# Two acids, a strand and a helix: designing a binder for a VOC family protein

One aspartate stands out on the surface of this target. It sits on a helix, carries a negative charge, and has nonpolar residues close by, so a binder must satisfy the charge and cover the greasy surface around it. The target is a VOC family protein from *Mycobacterium* sp., and the binder is a 67-residue minibinder.

Target: MPLLIGLHHVTVPSSDPVAASDWYVRVFDFAALLIEESENEVTAVLLQHSCGARLLLRRAAEPLATLRGYPLFGLSVANHDELLRWVERLTTFDVEHRGVHQAHLGWAVTVTGPDLVQIQLHTDEGPSGEGK

Starting binder: SKSALIEVWNKSREAIYSAKSKEEAIKALRELLEYIEERAKVSEEYREKKPVMKRMVERVIEYVKRQ

Predicted starting complex, target first:
């Protein structure tokens, strides 16, 4: 049986990977590892978070055409209290979000990023374990 | 070590976050364009990648103007 050893990255479509990468660095504390270019244009930026998550922001002409309405990926937060701290940060940075909602596997908030990419912050704990 | 493209990108971010105003950020980014010109005189990597570096900083200037 061949082995997979983890999630390497998520590819995020972007109209402007340079501007989008600054947003992910500012909002979520990612760091740029690699910048790809072709014909004197930046075509992609690879970001990595200290938690191990990697995002490949790749230039696309129409990033909304395929992704509208659906969360593209989720990032884990430890628990409901930490999720509330994220909501406070998002509000301070004037980042659009729809508030905390209860999900089957825990608590989540959906965040709107560059190009209207939808991102979920999701707890690792289920609602039954919350605050008991 | 980091590539020259990442160095220029990091300097663009520093210019934005050290600035007290939009105008100050744009001024610092234009100074970064001059820095790229000067580094290209003595660095082969900067000389080779100068067009993409300048384009990248120009896009950051446009981003700042829209904020």
């Amino acid at each position: 049986m061949p082995l997979l050893i983890g999630l390497h990255h998520v590819t995020v479509p972007s109209s402007d990977p340079v501007a989008a990468s600054d947003w992910y660095v500012r909002v979520f504390d990612f760091a740029a590892l690699l910048i790809e270019e072709s014909e004197n244009e930046v075509t992609a930026v690879l970001l990595q978070h200290s938690c191990g998550a990697r995002l490949l922001l790749r230039r696309a002409a129409e990033p909304l055409a395929t992704l509208r309405g659906y969360p593209l990926f989720g990032l884990s937060v430890a628990n409901h209290d930490e999720l509330l701290r994220w909501v406070e940060r998002l509000t301070t940075f004037d980042v659009e979000h729809r508030g905390v909602h209860q999900a089957h596997l825990g608590w989540a908030v959906t965040v709107t990023g560059p190009d209207l990419v939808q991102i979920q912050l999701h707890t690792d704990e289920g609602p039954s374990g919350e605050g008991k | 070590s980091k590539s020259a493209l990442i160095e220029v990108w990091n300097k663009s971010r520093e210019a934005i976050y050290s600035a007290k105003s939009k105008e100050e950020a744009i001024k610092a980014l234009r100074e970064l364009l001059e820095y790229i010109e000067e580094r290209a005189k003595v660095s082969e990597e900067y000389r080779e990648k100068k067009p993409v570096m300048k384009r990248m900083v120009e896009r950051v200037i446009e981003y700042v103007k829209r904020q």

The aspartate is D22. Near it on the target's helix lie V18, A19, S21, V25 and R26. Strand residues A32, L33, L34 and I35 add a nonpolar face, and D16, E37 and E41 bring more negative charge.

The binder meets this site with helix 1 and helix 3. On helix 1, R13 and Y17 reach D22, while L5, I6 and W9 cover the strand. On helix 3, P51, V52, R55, M56, R59 and Y63 run from the N40 loop towards A19.

Every complex here is a computed model, and every claim about better or worse binding is a computer's prediction, not a laboratory result. Each candidate below is compared with the parent, the best design so far.

## The middle of helix 3 and its partners on helix 1

Consider M56F, which is predicted to weaken binding. In the parent, the binder's M56 sits on helix 3 and packs against the target's V18 and V42. The model finds no reliable placement for the phenylalanine. A rigid ring may fit this spot less well than methionine's flexible chain. The parent stays.

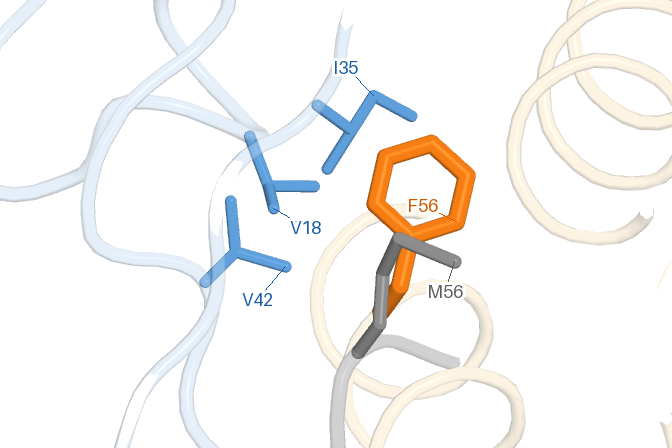
M56F, with the old side chain in gray, the new one in orange, and target residues V18, I35 and V42 in blue. Only one of the repeated predictions is pictured each time, with dashes for its possible hydrogen bonds; the text counts only contacts that most of the models share.

The predicted grip of the R13I+M56H variant on the target is looser than the parent's. On helix 1, R13 forms a salt bridge with the target's D22 and packs on V25; M56 covers V18 and V42. Neither new side chain is placed with confidence. Isoleucine cannot pair with an acid, which probably hurts, but the two replacements come together and their effects cannot be separated. The parent stays.

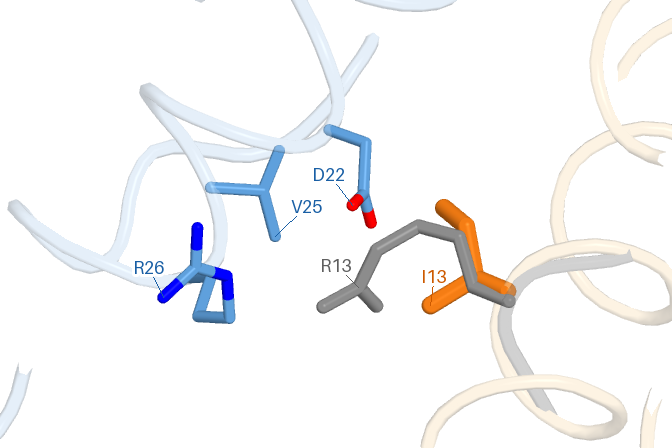
R13I laid onto the parent's pose, near target residues D22, V25 and R26.

Next, V52Q is scored against the parent, and its predicted binding is judged worse. V52 is a helix 3 residue that packs against the target's E37, N40 and E41. Those neighbours are polar, so glutamine looks plausible on paper, yet the model gives it no dependable position. Perhaps the compact nonpolar side chain simply fits better, though the contacts do not settle it. V52 remains.

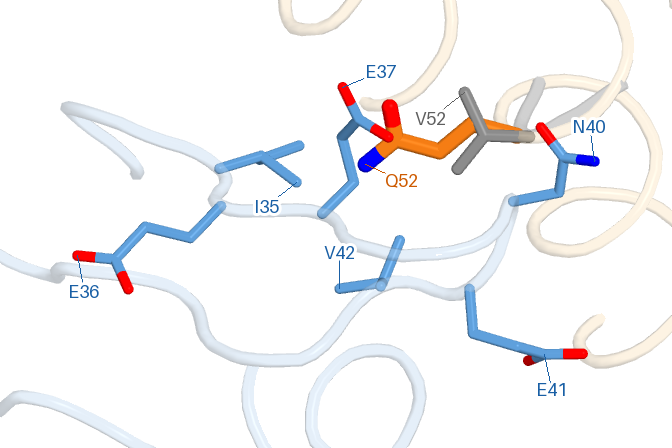
V52Q laid onto the parent's pose, with target residues I35, E36, E37, N40, E41 and V42.

With L5I, predicted binding comes out weaker than for the parent. L5, near the start of helix 1, rests on the target's I35. Isoleucine is just as nonpolar and has the same number of atoms, so the likeliest difference is shape: it branches closer to the backbone. The modelled pose is too uncertain to show what happens to the contact. L5 is kept.

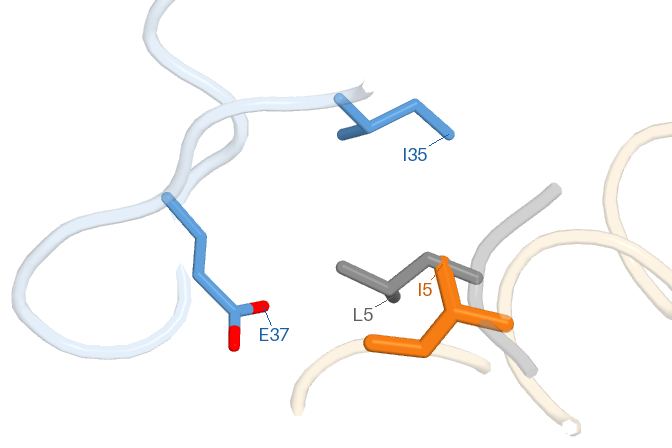
L5I beside target residues I35 and E37.

With I6R+M56K installed, the binder is predicted to prove inferior. The parent's I6 lies on helix 1 against the target's L33, L34 and I35, and M56 lies on helix 3 against V18 and V42. Both replacements put a positive charge where a nonpolar side chain met nonpolar residues, a probable mismatch. No trustworthy pose emerges, and the pair cannot be untangled. The parent is unchanged.

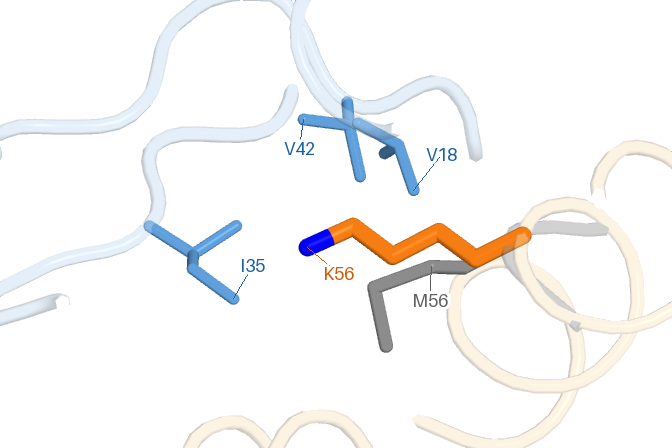
M56K laid onto the parent's pose, near target residues V18, I35 and V42.

## The face of helix 1 around D22

Swapped into the parent, the W9F+R13Q change is predicted to improve binding. W9 packs on the target's S21, V25, A32 and I35 and hydrogen-bonds to S21. F9 keeps the packing but loses the hydrogen bond. Q13 trades the salt bridge with D22 for a hydrogen bond to it, and still touches V25. Both positions thus keep much of their role, but the contacts do not explain the gain or say which replacement brings it. This candidate becomes the parent.

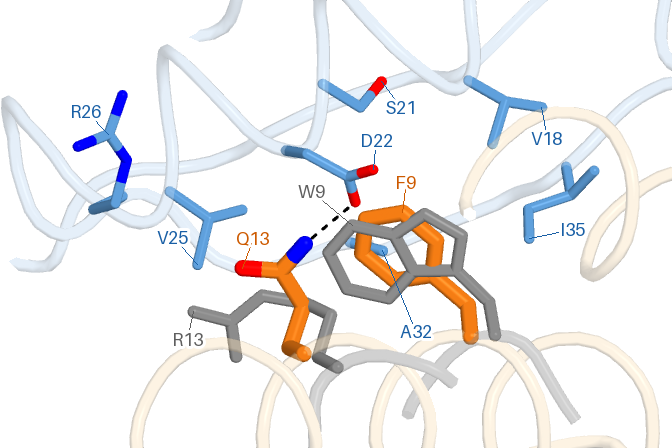
W9F and R13Q among target residues V18, S21, D22, V25, R26, A32 and I35.

Consider I6V+Q13R, which is predicted to improve binding again. The new parent's I6 packs on the target's L33 and I35; V6 packs on A32, L34 and I35. R13 restores the salt bridge with D22 in place of glutamine's hydrogen bond. Elsewhere, F9 now reaches V18 and Y17 hydrogen-bonds to D22, while R59 loses its salt bridge with D16. Opposite charges meeting at D22 may help, but the valine shares any credit. The pair is carried forward.

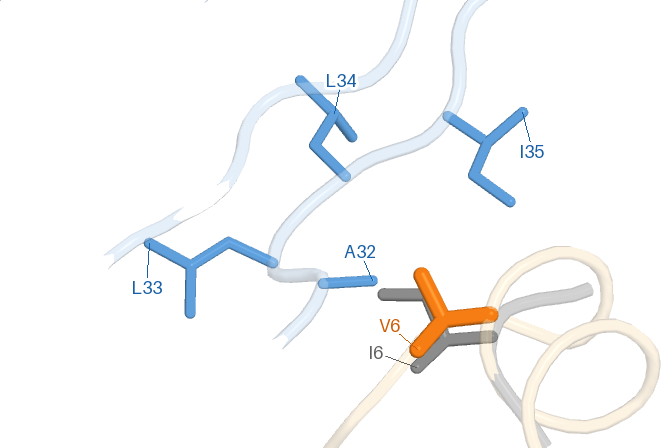
I6V against target residues A32, L33, L34 and I35.

## The far end of helix 3

The predicted grip of the Y63R variant on the target is far tighter than the parent's. Position 63 lies late in helix 3, where the parent's tyrosine makes no steady contact. R63 forms a salt bridge with the target's D16 and packs on A19. R55 gives up its packing on E41 in the same model. This is a lone replacement, so the large gain belongs to it, and the new pairing of opposite charges is the likely reason. R63 joins the parent.

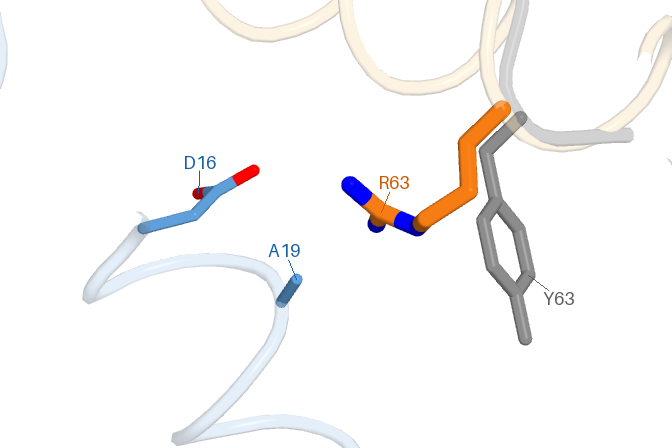
Y63R beside target residues D16 and A19.

Y17I+R63H is scored against this parent, and its predicted binding is judged far worse. On helix 1, Y17 hydrogen-bonds to the target's D22 and packs on D22 and R26; on helix 3, R63 holds D16 and A19. Isoleucine cannot form that hydrogen bond, and histidine is shorter than arginine and often uncharged. Either loss could matter, and the model offers no firm pose to divide the blame. The parent stays.

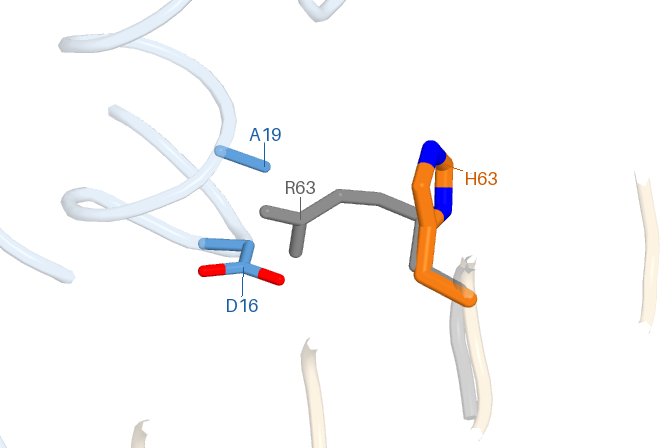
R63H laid onto the parent's pose, near target residues D16 and A19.

## Where helix 1 crosses the strand

With V6F, predicted binding comes out weaker than for the parent. V6 packs on the target's A32, L34 and I35, and F6 keeps all of these and adds L33. But its neighbour F9 drops S21 and V25 while picking up V45, and L5 and R55 gain packing on E37 and E41. More contact at position 6 is therefore not enough. The larger ring may crowd F9 out of a better arrangement. V6 is retained.

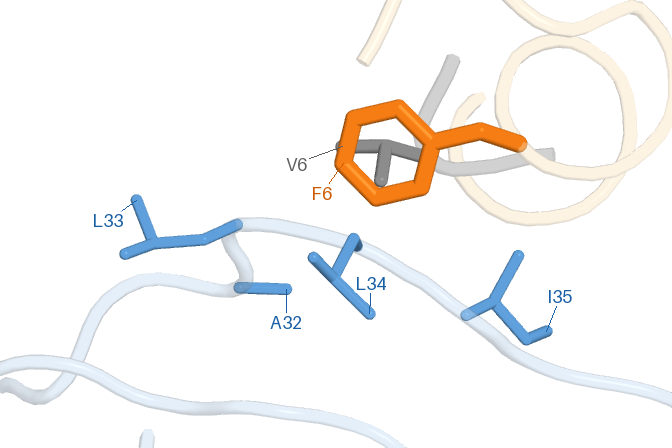
V6F against target residues A32, L33, L34 and I35.

## The surroundings of V18

With V60M installed, the binder is predicted to prove equivalent to the parent. V60, on helix 3, has no steady contact with the target, and M60 only grazes V18. Small packing gains appear elsewhere, from L5 to E37, F9 to D22 and R55 to E41. A longer nonpolar side chain seems to find little to cover here. The parent is kept.

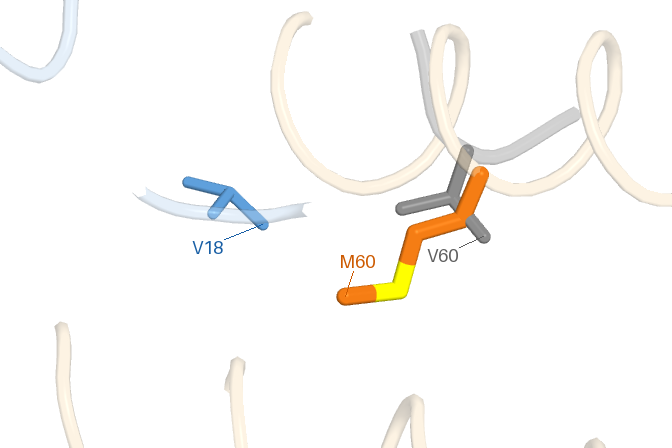
V60M near target residue V18.

Swapped into the parent, the S12M change is predicted to leave binding about where it was. S12 is a helix 1 residue without a steady target contact, and M12 makes only a light touch on V18. Meanwhile M56 shifts its packing from V18 to V42. The newcomer may merely be sharing a surface that M56 already covers. S12 remains.

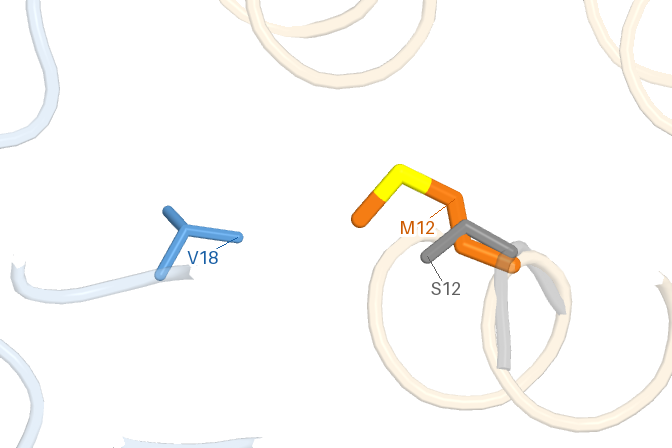
S12M near target residue V18.

Consider F9L+R63Y, which is predicted to weaken binding badly. The parent's F9 packs on the target's V18, S21, V25, A32 and I35; L9 keeps only I35. R63 gives up D16 and A19, and Y63 instead meets A31, L33, Q48, H49 and S50. The binder sits differently on the target here, so the contacts are hard to compare one for one. Losing both an aromatic ring and a positive charge is a plausible cause, with the shares unknown. The parent stays.

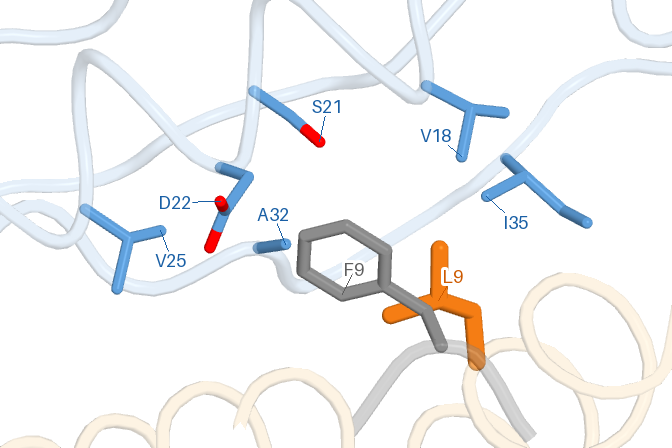
F9L among target residues V18, S21, D22, V25, A32 and I35.

The predicted grip of the S1G+V60M variant on the target is no tighter or looser than the parent's. S1, in the loop before helix 1, touches nothing steadily, and neither does G1. M60 again just skims V18. R63 gains a salt bridge with D22, and L5 and R55 gain packing on E37 and E41, yet the contacts do not show why these additions bring no advantage. Neither replacement is adopted.

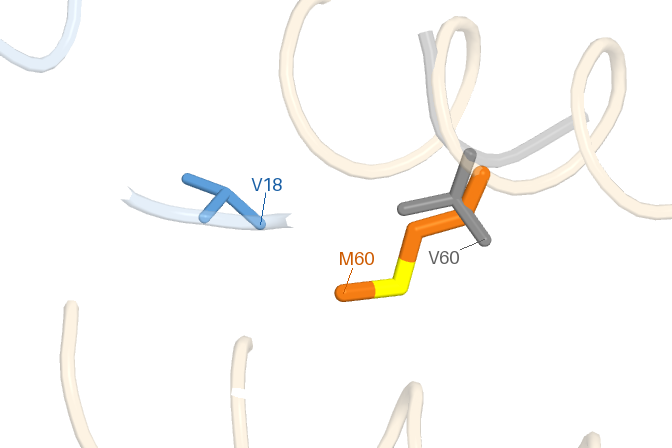
V60M near target residue V18, from the candidate that also carries S1G.

## Loops and outward-facing positions

K2P+S18G is scored against the parent, and its predicted binding is judged equivalent. In the opening loop, K2's side chain hydrogen-bonds to the backbone of the target's A32. Proline has no side-chain group to do this, and the contact disappears. S18, on helix 1, has no steady contact before or after it becomes glycine. The lysine's hydrogen bond may therefore contribute little. The parent is unchanged.

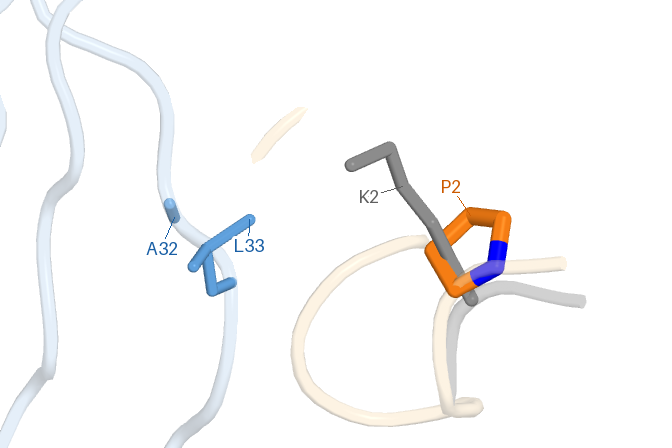
K2P near target residues A32 and L33.

With V60M+R66A, predicted binding comes out about equal to the parent's. On helix 3, M60 brushes V18 as before, while R66 is clear of the target both as arginine and as alanine. R55 gains packing on E41. Removing a charge that meets no partner would be expected to cost little. The parent is kept.

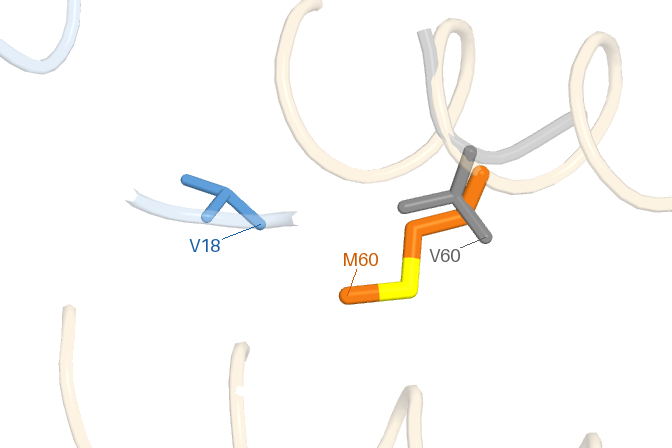
V60M near target residue V18, from the candidate that also carries R66A.

With S43D+V60M installed, the binder is predicted to prove an equal of the parent. S43 lies in a loop away from the target, and D43 makes no steady contact either. M60 has the same faint touch on V18, and L5, F9 and R55 gain packing on E37, D22 and E41. An added charge with nothing to meet is unlikely to change much. Neither replacement is carried forward.

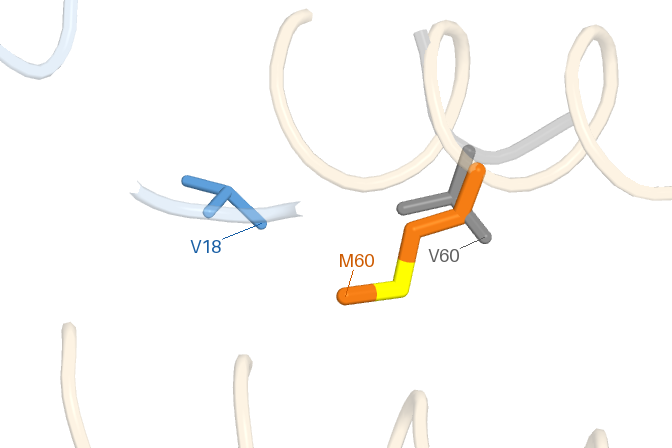
V60M near target residue V18, from the candidate that also carries S43D.

Swapped into the parent, the R39K+M53A change is predicted not to alter binding. R39 on helix 2 and M53 on helix 3 both lack steady target contacts, and so do their replacements. L5 gains packing on E37 and F9 on D22. Lysine keeps arginine's positive charge, and alanine trims a side chain that is not at the interface. The parent stands.

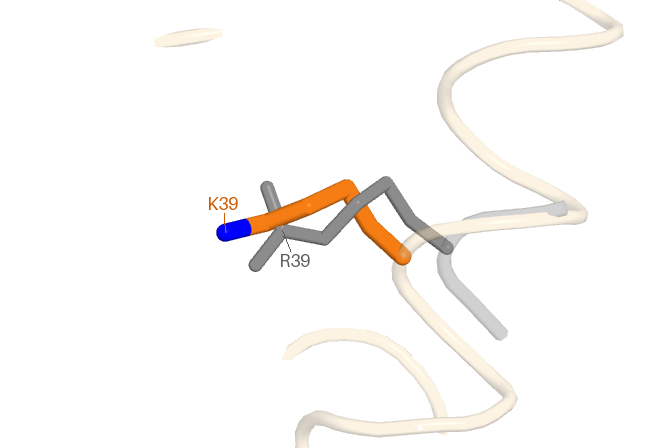
R39K, with no target residue close enough to be drawn.

## What this target wants from a binder

The best design overall is the one that took up Y63R. It differs from the starting binder by I6V+W9F+Y63R, has its original R13 back, and is predicted to bind far better than the start.

Best design: SKSALVEVFNKSREAIYSAKSKEEAIKALRELLEYIEERAKVSEEYREKKPVMKRMVERVIERVKRQ

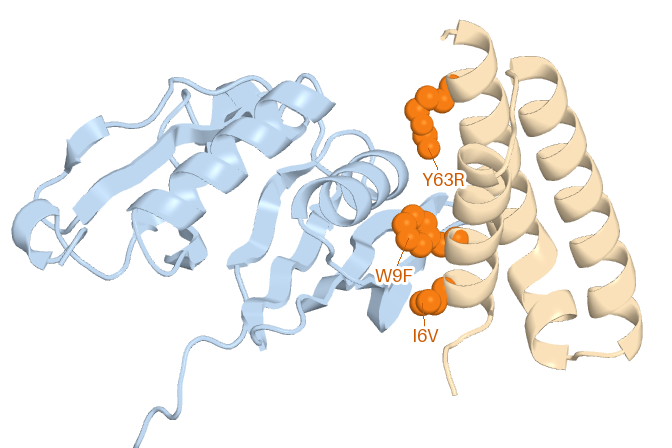
The whole complex, with the target in pale blue, the binder in pale orange, and the side chains that differ from the start as orange spheres.

The predictions favor matching the target's acids with the right partners. The clearest case is position 63, where arginine meets D16 and replacing tyrosine with it brings a large gain by itself. Histidine and tyrosine fare far worse there, though each arrives with another replacement. At position 13, facing D22, arginine and glutamine both appear in improved designs, while isoleucine appears in a weaker one. Y17 also serves D22, and its only replacement, isoleucine, belongs to a much weaker pair.

Between these polar contacts, the site wants nonpolar side chains of the right size. Position 6 suits valine against the strand; phenylalanine is worse despite touching more, and arginine features in a losing pair. Leucine is preferred to isoleucine at position 5. Position 9 seems to want an aromatic ring spanning V18, V25 and I35, since phenylalanine arrives with a gain and leucine with a large loss, both in company. On helix 3, methionine at 56 outdoes phenylalanine directly, and histidine and lysine in combination. Valine at 52 is favored over glutamine.

What to avoid is charge against the nonpolar strand, bulk added for its own sake, and the loss of partners for D16 and D22. Positions 1, 2, 12, 18, 39, 43, 53, 60 and 66 tolerate the replacements seen here, so they offer freedom but little predicted gain. Whether any of these designs truly binds remains for experiment to decide.